Nanobody design against a Pseudonocardiaceae XRE family regulator

An aspartate in a loop just beyond a helix marks this site, offering a negative charge to an approaching binder. It belongs to the target, an XRE family transcriptional regulator from Pseudonocardiaceae, and the sequence here may be one domain of that protein.

Target sequence: MGDIEPTHVDLLISKYANGRSIAEIERENGLTAGALGHHLKPSQRGGAPKFEVLMRFVAALDAPLREVSSAFFADAGAAMDGGEPLPPRAVRLTEQYLGLDPTRRRIADRMIQALVDDQTAETR

Starting nanobody: QVQLQESGGGLVQAGGSLRLSCAASGSTFSNQKMTWYRQAPGKQREWVATMNRFGVLNYASSVEGRFTLSRDNAKNTVYLQMNSLKPEDTAVYYCNLRRGPSQYWGQGTQVTVSS

This is the structural model for those sequences.
Amino acid sequence: MGDIEPTHVDLLISKYANGRSIAEIERENGLTAGALGHHLKPSQRGGAPKFEVLMRFVAALDAPLREVSSAFFADAGAAMDGGEPLPPRAVRLTEQYLGLDPTRRRIADRMIQALVDDQTAETR
Amino acid sequence: QVQLQESGGGLVQAGGSLRLSCAASGSTFSNQKMTWYRQAPGKQREWVATMNRFGVLNYASSVEGRFTLSRDNAKNTVYLQMNSLKPEDTAVYYCNLRRGPSQYWGQGTQVTVSS
């Protein structure tokens, strides 16, 4: 049960729910039942949500639009390509990498390659 | 450091009124989500009312029409005006502030409504 990697949206919810269920969050925000929960079903994560839906999650979770949209689009993008989505940790690392200047990116590249080489040597 | 302090609780007869206050330090209530919860002995904490960061108010059905949530930004204080109180409103009332992924709780104020 706990072996499945959480989706980006799962982690977003976990971060901002403060231990509340989705139903509790819906009630506290004056939303009809399912107004958030419908969009969390696996069958609904295959496409990009409408802006109205993104803003509903922003308001209900008190989460920034950037984080909400990033989570939904990452999950939707992977589903549209027919592949498994990148783990949220990998997405975060990519964002950190792209935030580095070119000099630090080059350093990061070397560090990652050294770890890859070390792991390869261990498996021989 | 964010701290919240509730006040205004007490003993009141059924049909009476109380006004609860929640004063904040270390953060402001403007542009933050502010929620009142209550907990009766032996029961789970129950949602009462929320002001979201845009100022939209939502109330639990059990209190709608009787309770009014408001905010005074100059005093960094939120209020819960409780009218037409019933014995089932007896509980410890907690103020909650949510700021992004973080939440903060006050220590609570006791409200007791006698029949």

All structures and effects on binding described here are computed predictions, not laboratory measurements. Residues are numbered sequentially along each chain, without an antibody numbering scheme.

In the starting model, the binder's Lys33 (CDR1) and Arg53 (CDR2) form salt bridges with that aspartate, target Asp62. Binder Arg98 (CDR3) pairs with target Glu28, which also meets framework Tyr37 and Trp47. Each step edits the incumbent, the best design so far, and is compared with it.

Step 1. The binder takes leucine in place of Arg53 and glutamate in place of Gly100 (CDR3). Predicted affinity decreases sharply, and no reliable pose emerges. Leucine cannot keep the salt bridge to target Asp62, while glutamate adds negative charge where glycine grazed Asp62 and Tyr16. Both edits plausibly make the surface less welcoming to the aspartate.

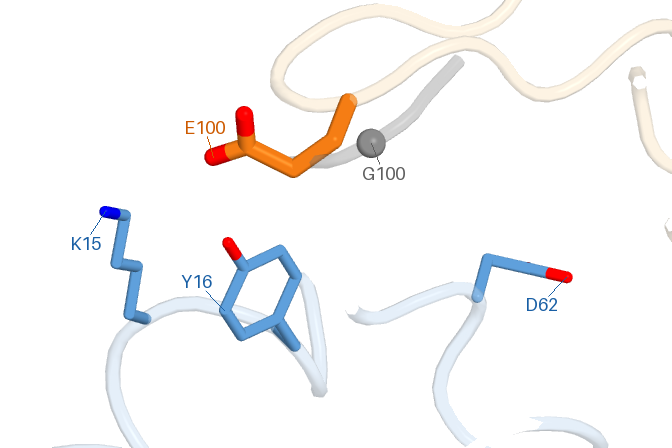
Glutamate in place of Gly100 near target Lys15, Tyr16 and Asp62, with the old side chain gray, the new one orange and target residues blue. Throughout, dashed lines are the polar contacts of just the one model drawn; a bond that most other predictions lack is treated as absent in the text.

Step 2. CDR2 receives tyrosine in place of both Thr50 and Arg53, and CDR3 receives asparagine in place of Gly100 and phenylalanine in place of Pro101. Predicted binding is greatly reduced, leaving the placement uncertain. Proline rested against target Lys15 and Tyr16, its backbone hydrogen-bonded to Asn18. Losing its rigidity could disturb that fit, though the added bulk or missing arginine could also be responsible.

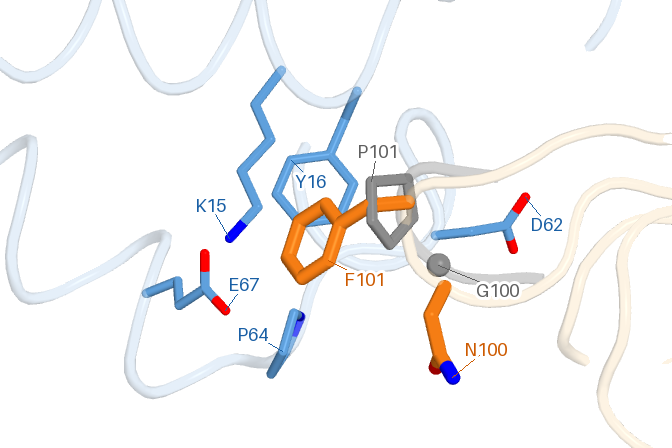
Phenylalanine in place of Pro101 and asparagine in place of Gly100, laid onto the earlier pose near target Lys15, Tyr16 and Asp62.

Step 3. This variant has phenylalanine in place of Lys33, proline in place of Arg53, alanine in place of Asn58 (CDR2) and valine in place of Gln103 (CDR3). The set is expected to reduce affinity severely. Polar side chains that met target Asp62, Asn29 and Asn18 all become nonpolar, probably a poor match for this surface, and the model cannot settle on a complex.

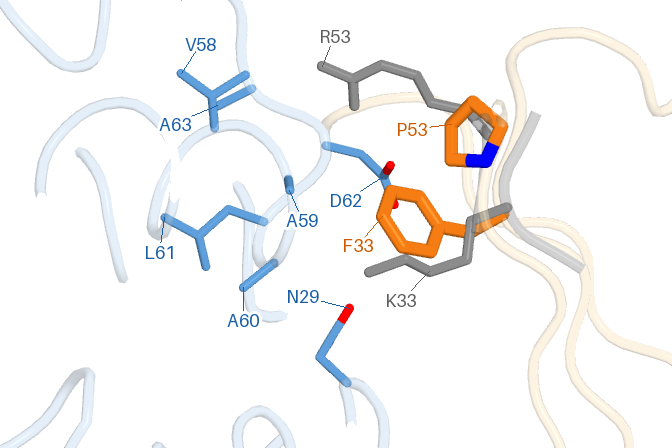
Phenylalanine in place of Lys33 and proline in place of Arg53, overlaid on the earlier pose near target Asn29, Ala60 and Asp62.

Step 4. CDR2 gets tyrosine in place of Thr50, lysine in place of Arg53, arginine in place of Phe54 and glutamate in place of Asn58. Predicted affinity decreases steeply, with no dependable pose. Phenylalanine's hydrophobic contact with target Ala59 is given up. Tyrosine may also crowd target Glu28, which threonine only brushed, and the new glutamate may repel it.

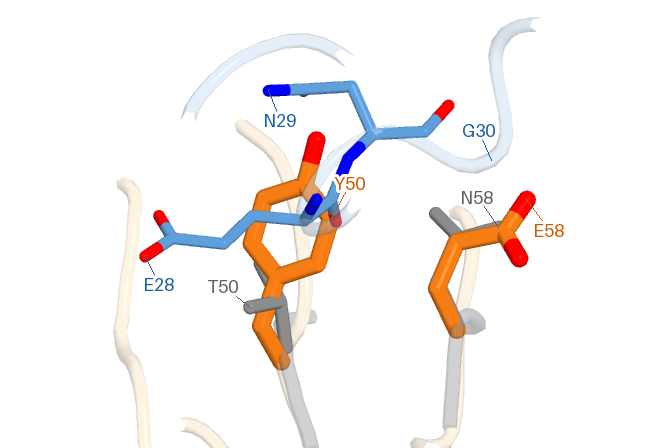
Tyrosine in place of Thr50 and glutamate in place of Asn58, set on the earlier pose beside target Glu28, Asn29 and Gly30.

Step 5. The edits are methionine in place of Phe54 and threonine in place of Gln103. Predicted binding is much reduced. The original residues lay against target Ala59 and Asn18, respectively. A flat ring and a long amide may fit there better than their replacements, but these modest contacts do not explain why the whole pose becomes uncertain.

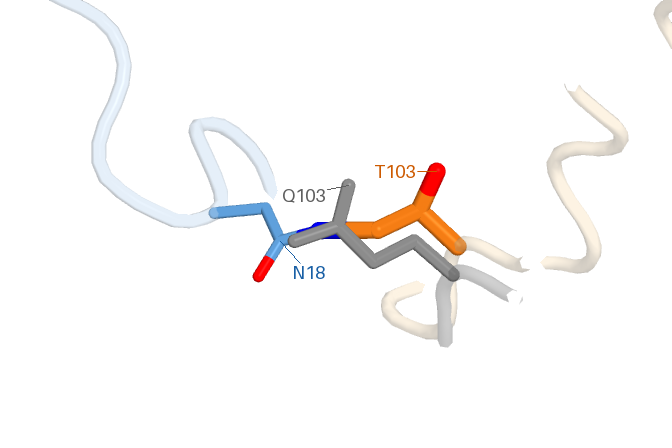
Threonine in place of Gln103, beside target Asn18.

Step 6. Threonine goes in place of Lys33, serine in place of Thr50, and lysine in place of both Arg98 and Gln103. Predicted affinity decreases by a wide margin, and no convincing complex forms. Arg98 both paired with target Glu28 and hydrogen-bonded to Asn18. Lysine keeps the charge but lacks the branched guanidinium group that may be needed to span them, although the other edits prevent firm attribution.

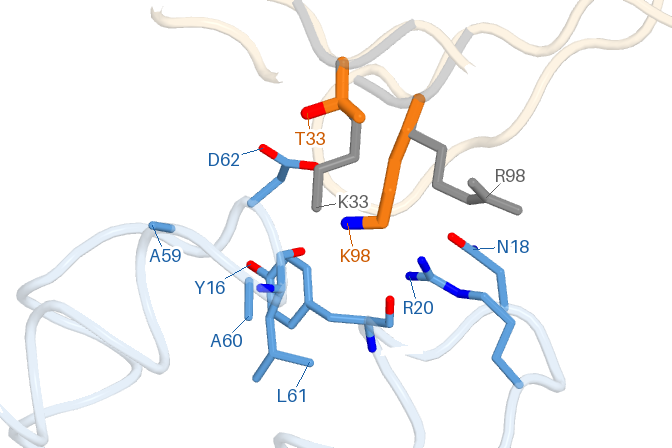
Threonine in place of Lys33 and lysine in place of Arg98, laid onto the earlier pose near target Asn18, Arg20 and Asp62.

Step 7. The binder carries glutamine in place of Arg53, leucine in place of Asn58, and lysine in place of both Arg98 and Gly100. These edits are expected to reduce affinity greatly, and the docking is unresolved. Leucine has no polar group to reproduce asparagine's hydrogen bond to the target's Gly30 backbone. The arginines that paired with target Asp62 and Glu28 are also gone.

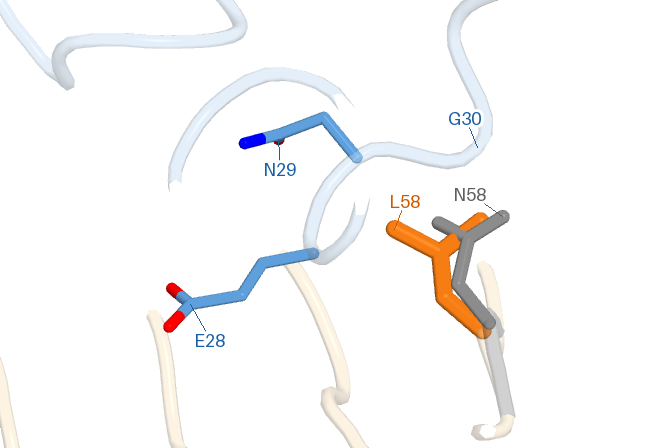
Leucine in place of Asn58, superposed on the earlier pose by target Glu28, Asn29 and Gly30.

Step 8. With lysine in place of Arg53 and arginine in place of Pro101, predicted binding is strongly reduced and no pose is trustworthy. Lysine could in principle still pair with target Asp62. The new arginine, however, puts a flexible positive side chain where proline lay against target Lys15, so repulsion or a looser CDR3 may contribute.

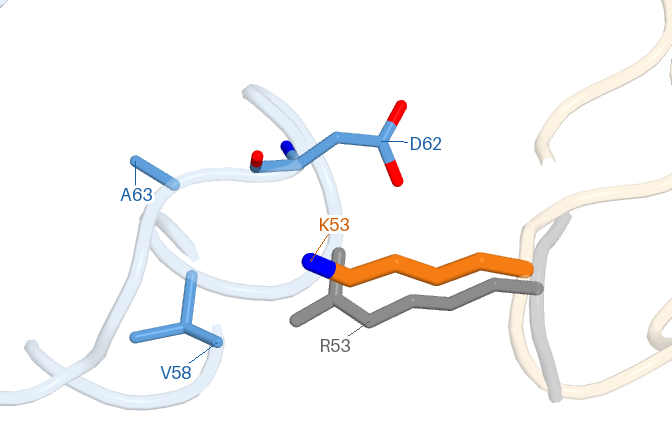
Lysine in place of Arg53, laid onto the earlier pose near target Val58, Asp62 and Ala63.

Step 9. The binder takes threonine in place of Lys33 and serine in place of Gly100. Predicted affinity increases greatly, making this the new incumbent. Lys33 had a salt bridge to target Asp62 and hydrogen bonds to Asn29 and the Ala60 backbone, but sat near the like charge of Arg20. Threonine simply hydrogen-bonds to Asp62. Serine nestles against target Tyr16 and Asp62 and bonds to the latter's backbone, while binder Arg53 gains a hydrogen bond to the target's Val58 backbone.

Relieved repulsion and a closer fit may both help, but neither edit is isolated. Thr33 also appeared in step 6, so it does not guarantee a gain.

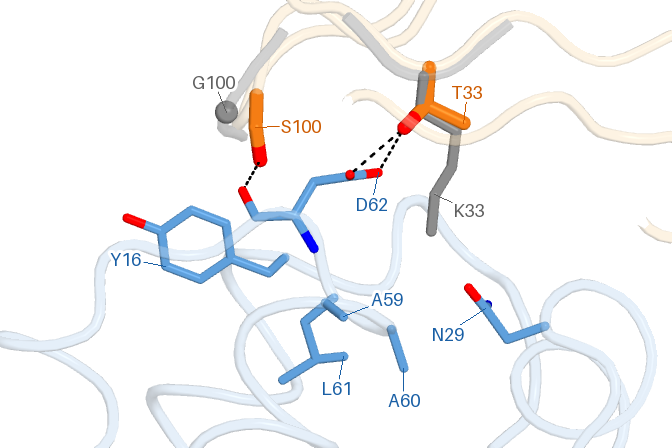
Threonine in place of Lys33 and serine in place of Gly100, with target Tyr16, Asn29, Ala60 and Asp62.

Step 10. The new incumbent receives valine in place of Thr50, glycine in place of Arg53, tyrosine in place of Phe54 and lysine in place of Arg98. Predicted affinity decreases drastically, with no clear binding position. Glycine has no side chain to reach target Asp62 or Val58, and lysine may again be an incomplete substitute between Glu28 and Asn18.

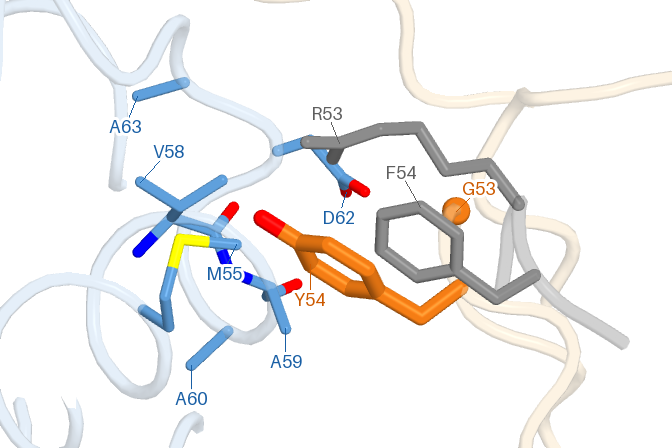
Tyrosine in place of Phe54 and glycine in place of Arg53, overlaid on the earlier pose near target Val58, Ala59 and Asp62.

Step 11. Putting asparagine in place of Arg98 and leucine in place of Pro101 is expected to reduce affinity markedly. The model finds no credible pose. Short, neutral asparagine cannot form a salt bridge with target Glu28, and leucine frees the backbone that bonded to Asn18, so CDR3 may lose both its tether and its shape.

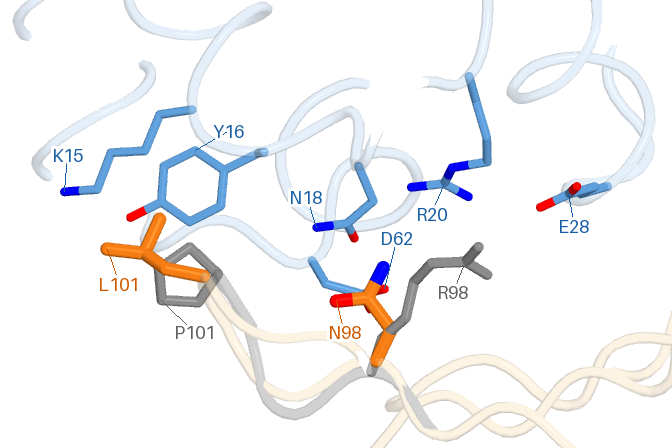
Leucine in place of Pro101 and asparagine in place of Arg98, set on the earlier pose near target Tyr16, Asn18 and Glu28.

Step 12. This variant has isoleucine in place of both Asn52 (CDR2) and Arg98, arginine in place of Ser100 and histidine in place of Ser102 (CDR3). Predicted binding is severely reduced, and the arrangement is uncertain. Isoleucine offers target Glu28 no charge, and arginine may be too large for serine's spot against Tyr16 and Asp62. Asn52 and Ser102 made only glancing contacts.

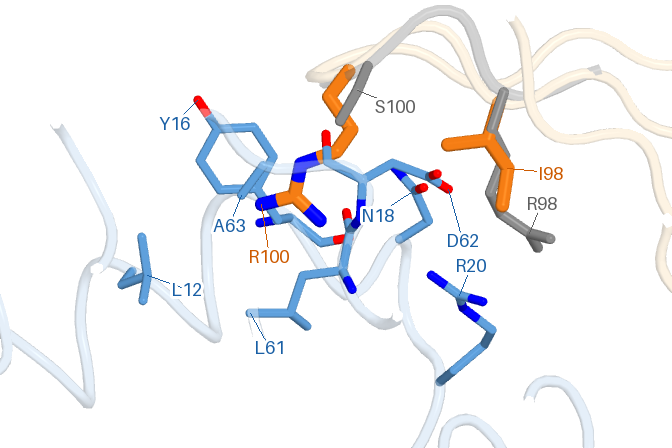
Arginine in place of Ser100 and isoleucine in place of Arg98, laid onto the earlier pose near target Tyr16, Arg20 and Asp62.

Step 13. CDR3 takes isoleucine in place of Arg98 and aspartate in place of Gln103. Predicted affinity decreases heavily, without a reliable pose. Both original residues contacted target Asn18. Removing Arg98 ends its charge clash with target Arg20, but any benefit seems outweighed by losing the Glu28 salt bridge, altering position 103, or both.

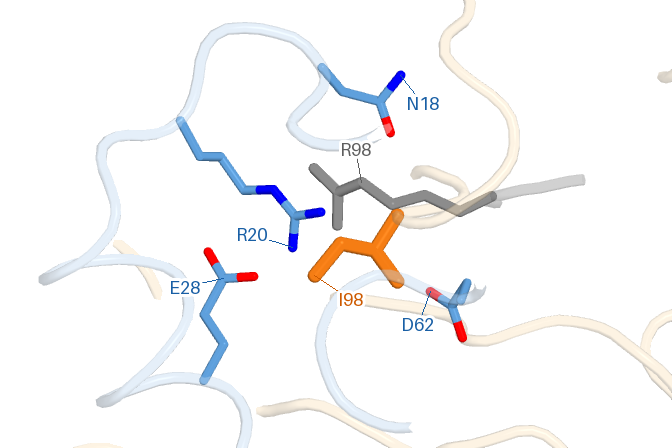
Isoleucine in place of Arg98, superposed on the earlier pose among target Asn18, Arg20 and Glu28.

Step 14. The edits are glutamate in place of Thr50, isoleucine in place of Phe54, tyrosine in place of Arg98 and phenylalanine in place of Ser102. Predicted binding is far weaker, and no placement is convincing. Target Glu28 loses its positive partner and may face a negative one at position 50, a likely electrostatic penalty.

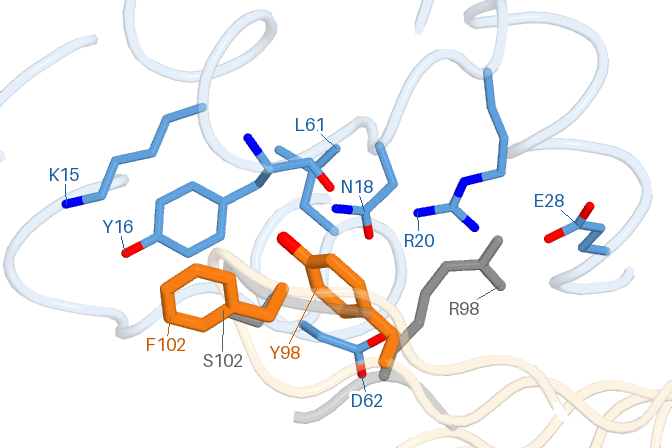
Tyrosine in place of Arg98 and phenylalanine in place of Ser102, overlaid on the earlier pose near target Asn18, Arg20 and Glu28.

Step 15. The binder gets valine in place of Phe29 (CDR1), lysine in place of Asn52, glycine in place of Ser100 and aspartate in place of Ser102. Predicted affinity increases, and this design becomes the incumbent. Asn52 only skimmed target Asn29, whereas lysine lies against it, hydrogen-bonds to it and to the Ala59 backbone, and forms a salt bridge with Asp62.

Meanwhile, binder Arg53 lets go of target Asp62 and Val58, and glycine gives up serine's backbone bond. Position 29 has no steady contact before or after, and position 102 still only grazes target Asn18. Lys52 is therefore the likeliest contributor, though it is not tested alone.

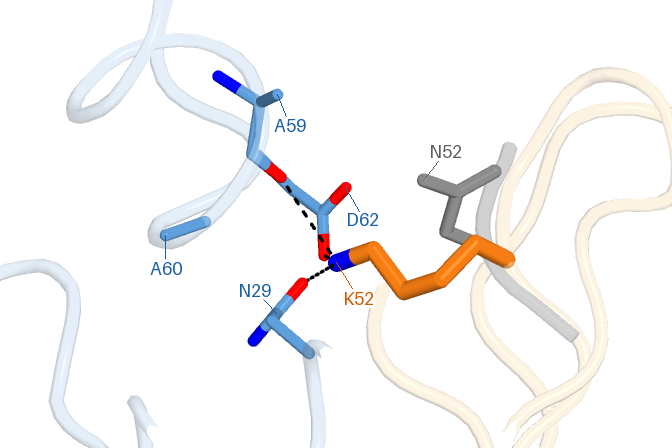
Lysine in place of Asn52, with target Asn29, Ala59, Ala60 and Asp62.

Step 16. With glutamine in place of Lys52 and asparagine in place of Asp102, predicted binding is reduced. Glutamine keeps the contact and hydrogen bond with target Asn29 but loses the Asp62 salt bridge and the Ala59 backbone bond. Position 102 remains marginal, which suggests that the charge at 52 matters.

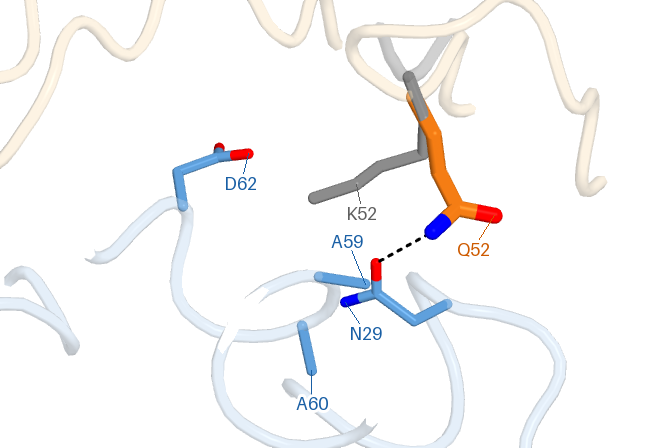
Glutamine in place of Lys52, with target Asn29, Ala59, Ala60 and Asp62.

Step 17. Tyrosine in place of Arg98 and histidine in place of Gln103 are expected to reduce affinity drastically. The pose is again unresolved. Both rings can hydrogen-bond, but they may fit poorly around target Asn18, and tyrosine cannot supply arginine's charge to Glu28.

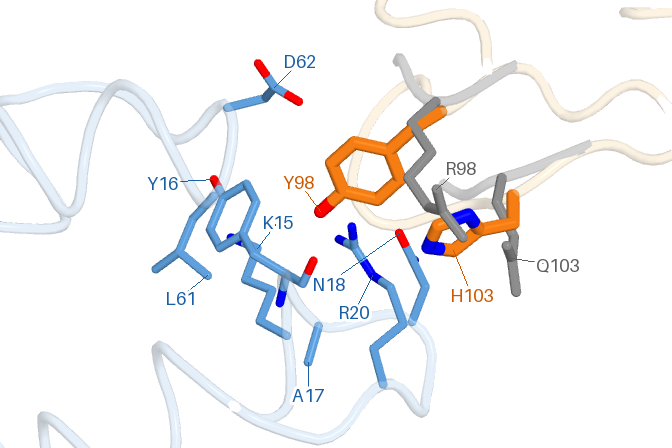
Tyrosine in place of Arg98 and histidine in place of Gln103, laid onto the earlier pose near target Tyr16, Asn18 and Arg20.

Step 18. The binder takes arginine in place of Asn58 and serine in place of Asp102. Predicted affinity decreases. In the incumbent, Asn58 touches target Glu28 and Asn29 and bonds to the Glu28 backbone. Arginine shifts to Asn29 and Gly30, bonding to the Asn29 backbone, while binder Gln103 gains a bond to the target's Asn18 backbone. Leaving Glu28 may be costly, but the contacts do not settle this. Asp102 is also removed in step 16, so it may matter despite hardly touching the target.

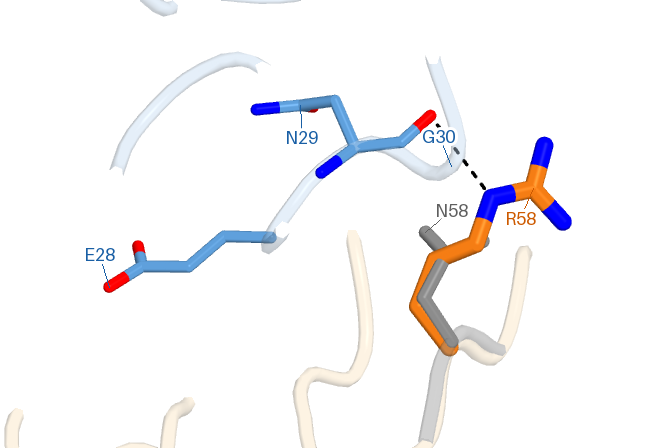
Arginine in place of Asn58 near target Glu28, Asn29 and Gly30, with the old binder laid onto the new pose.

The best design overall comes from step 15. It differs from the start by Val29, Thr33, Lys52 and Asp102, with position 100 back to glycine. Its predicted binding is greatly improved, and its interface is modelled with confidence.

Final nanobody: QVQLQESGGGLVQAGGSLRLSCAASGSTVSNQTMTWYRQAPGKQREWVATMKRFGVLNYASSVEGRFTLSRDNAKNTVYLQMNSLKPEDTAVYYCNLRRGPDQYWGQGTQVTVSS

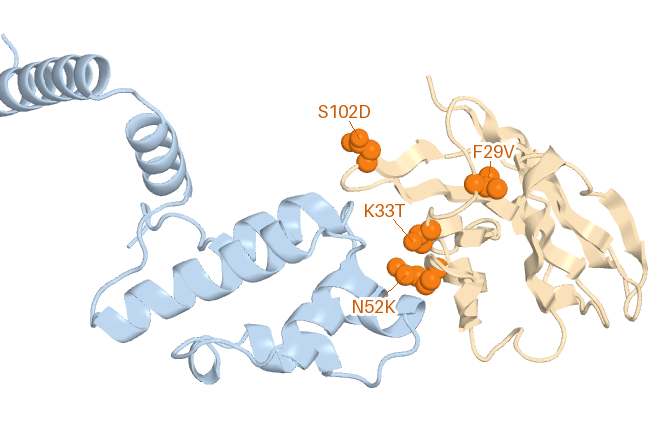
The final complex, with the target pale blue, the binder pale orange and side chains that differ from the start as orange spheres.

The predictions favor a binder that gives each of the target's acidic anchors a well-placed positive partner. For Asp62, that is lysine at binder position 52, which also reaches Asn29 and Ala59, supported by a small hydroxyl side chain at 33. For Glu28, it is arginine at 98, which also bonds to Asn18, with framework Tyr37, Trp47 and the compact amide of Asn58 alongside. Proline at 101 suits the target's Lys15 and Tyr16, glutamine at 103 suits Asn18, and position 100 appears to need glycine or serine.

The predictions disfavor bulk at 100, a neutral residue at 52, and replacing Arg98, even with lysine. Variants that alter Thr50, Arg53, Phe54, Pro101 or Gln103 also fare poorly. Because every edit comes with others, these preferences are inferences from recurring patterns.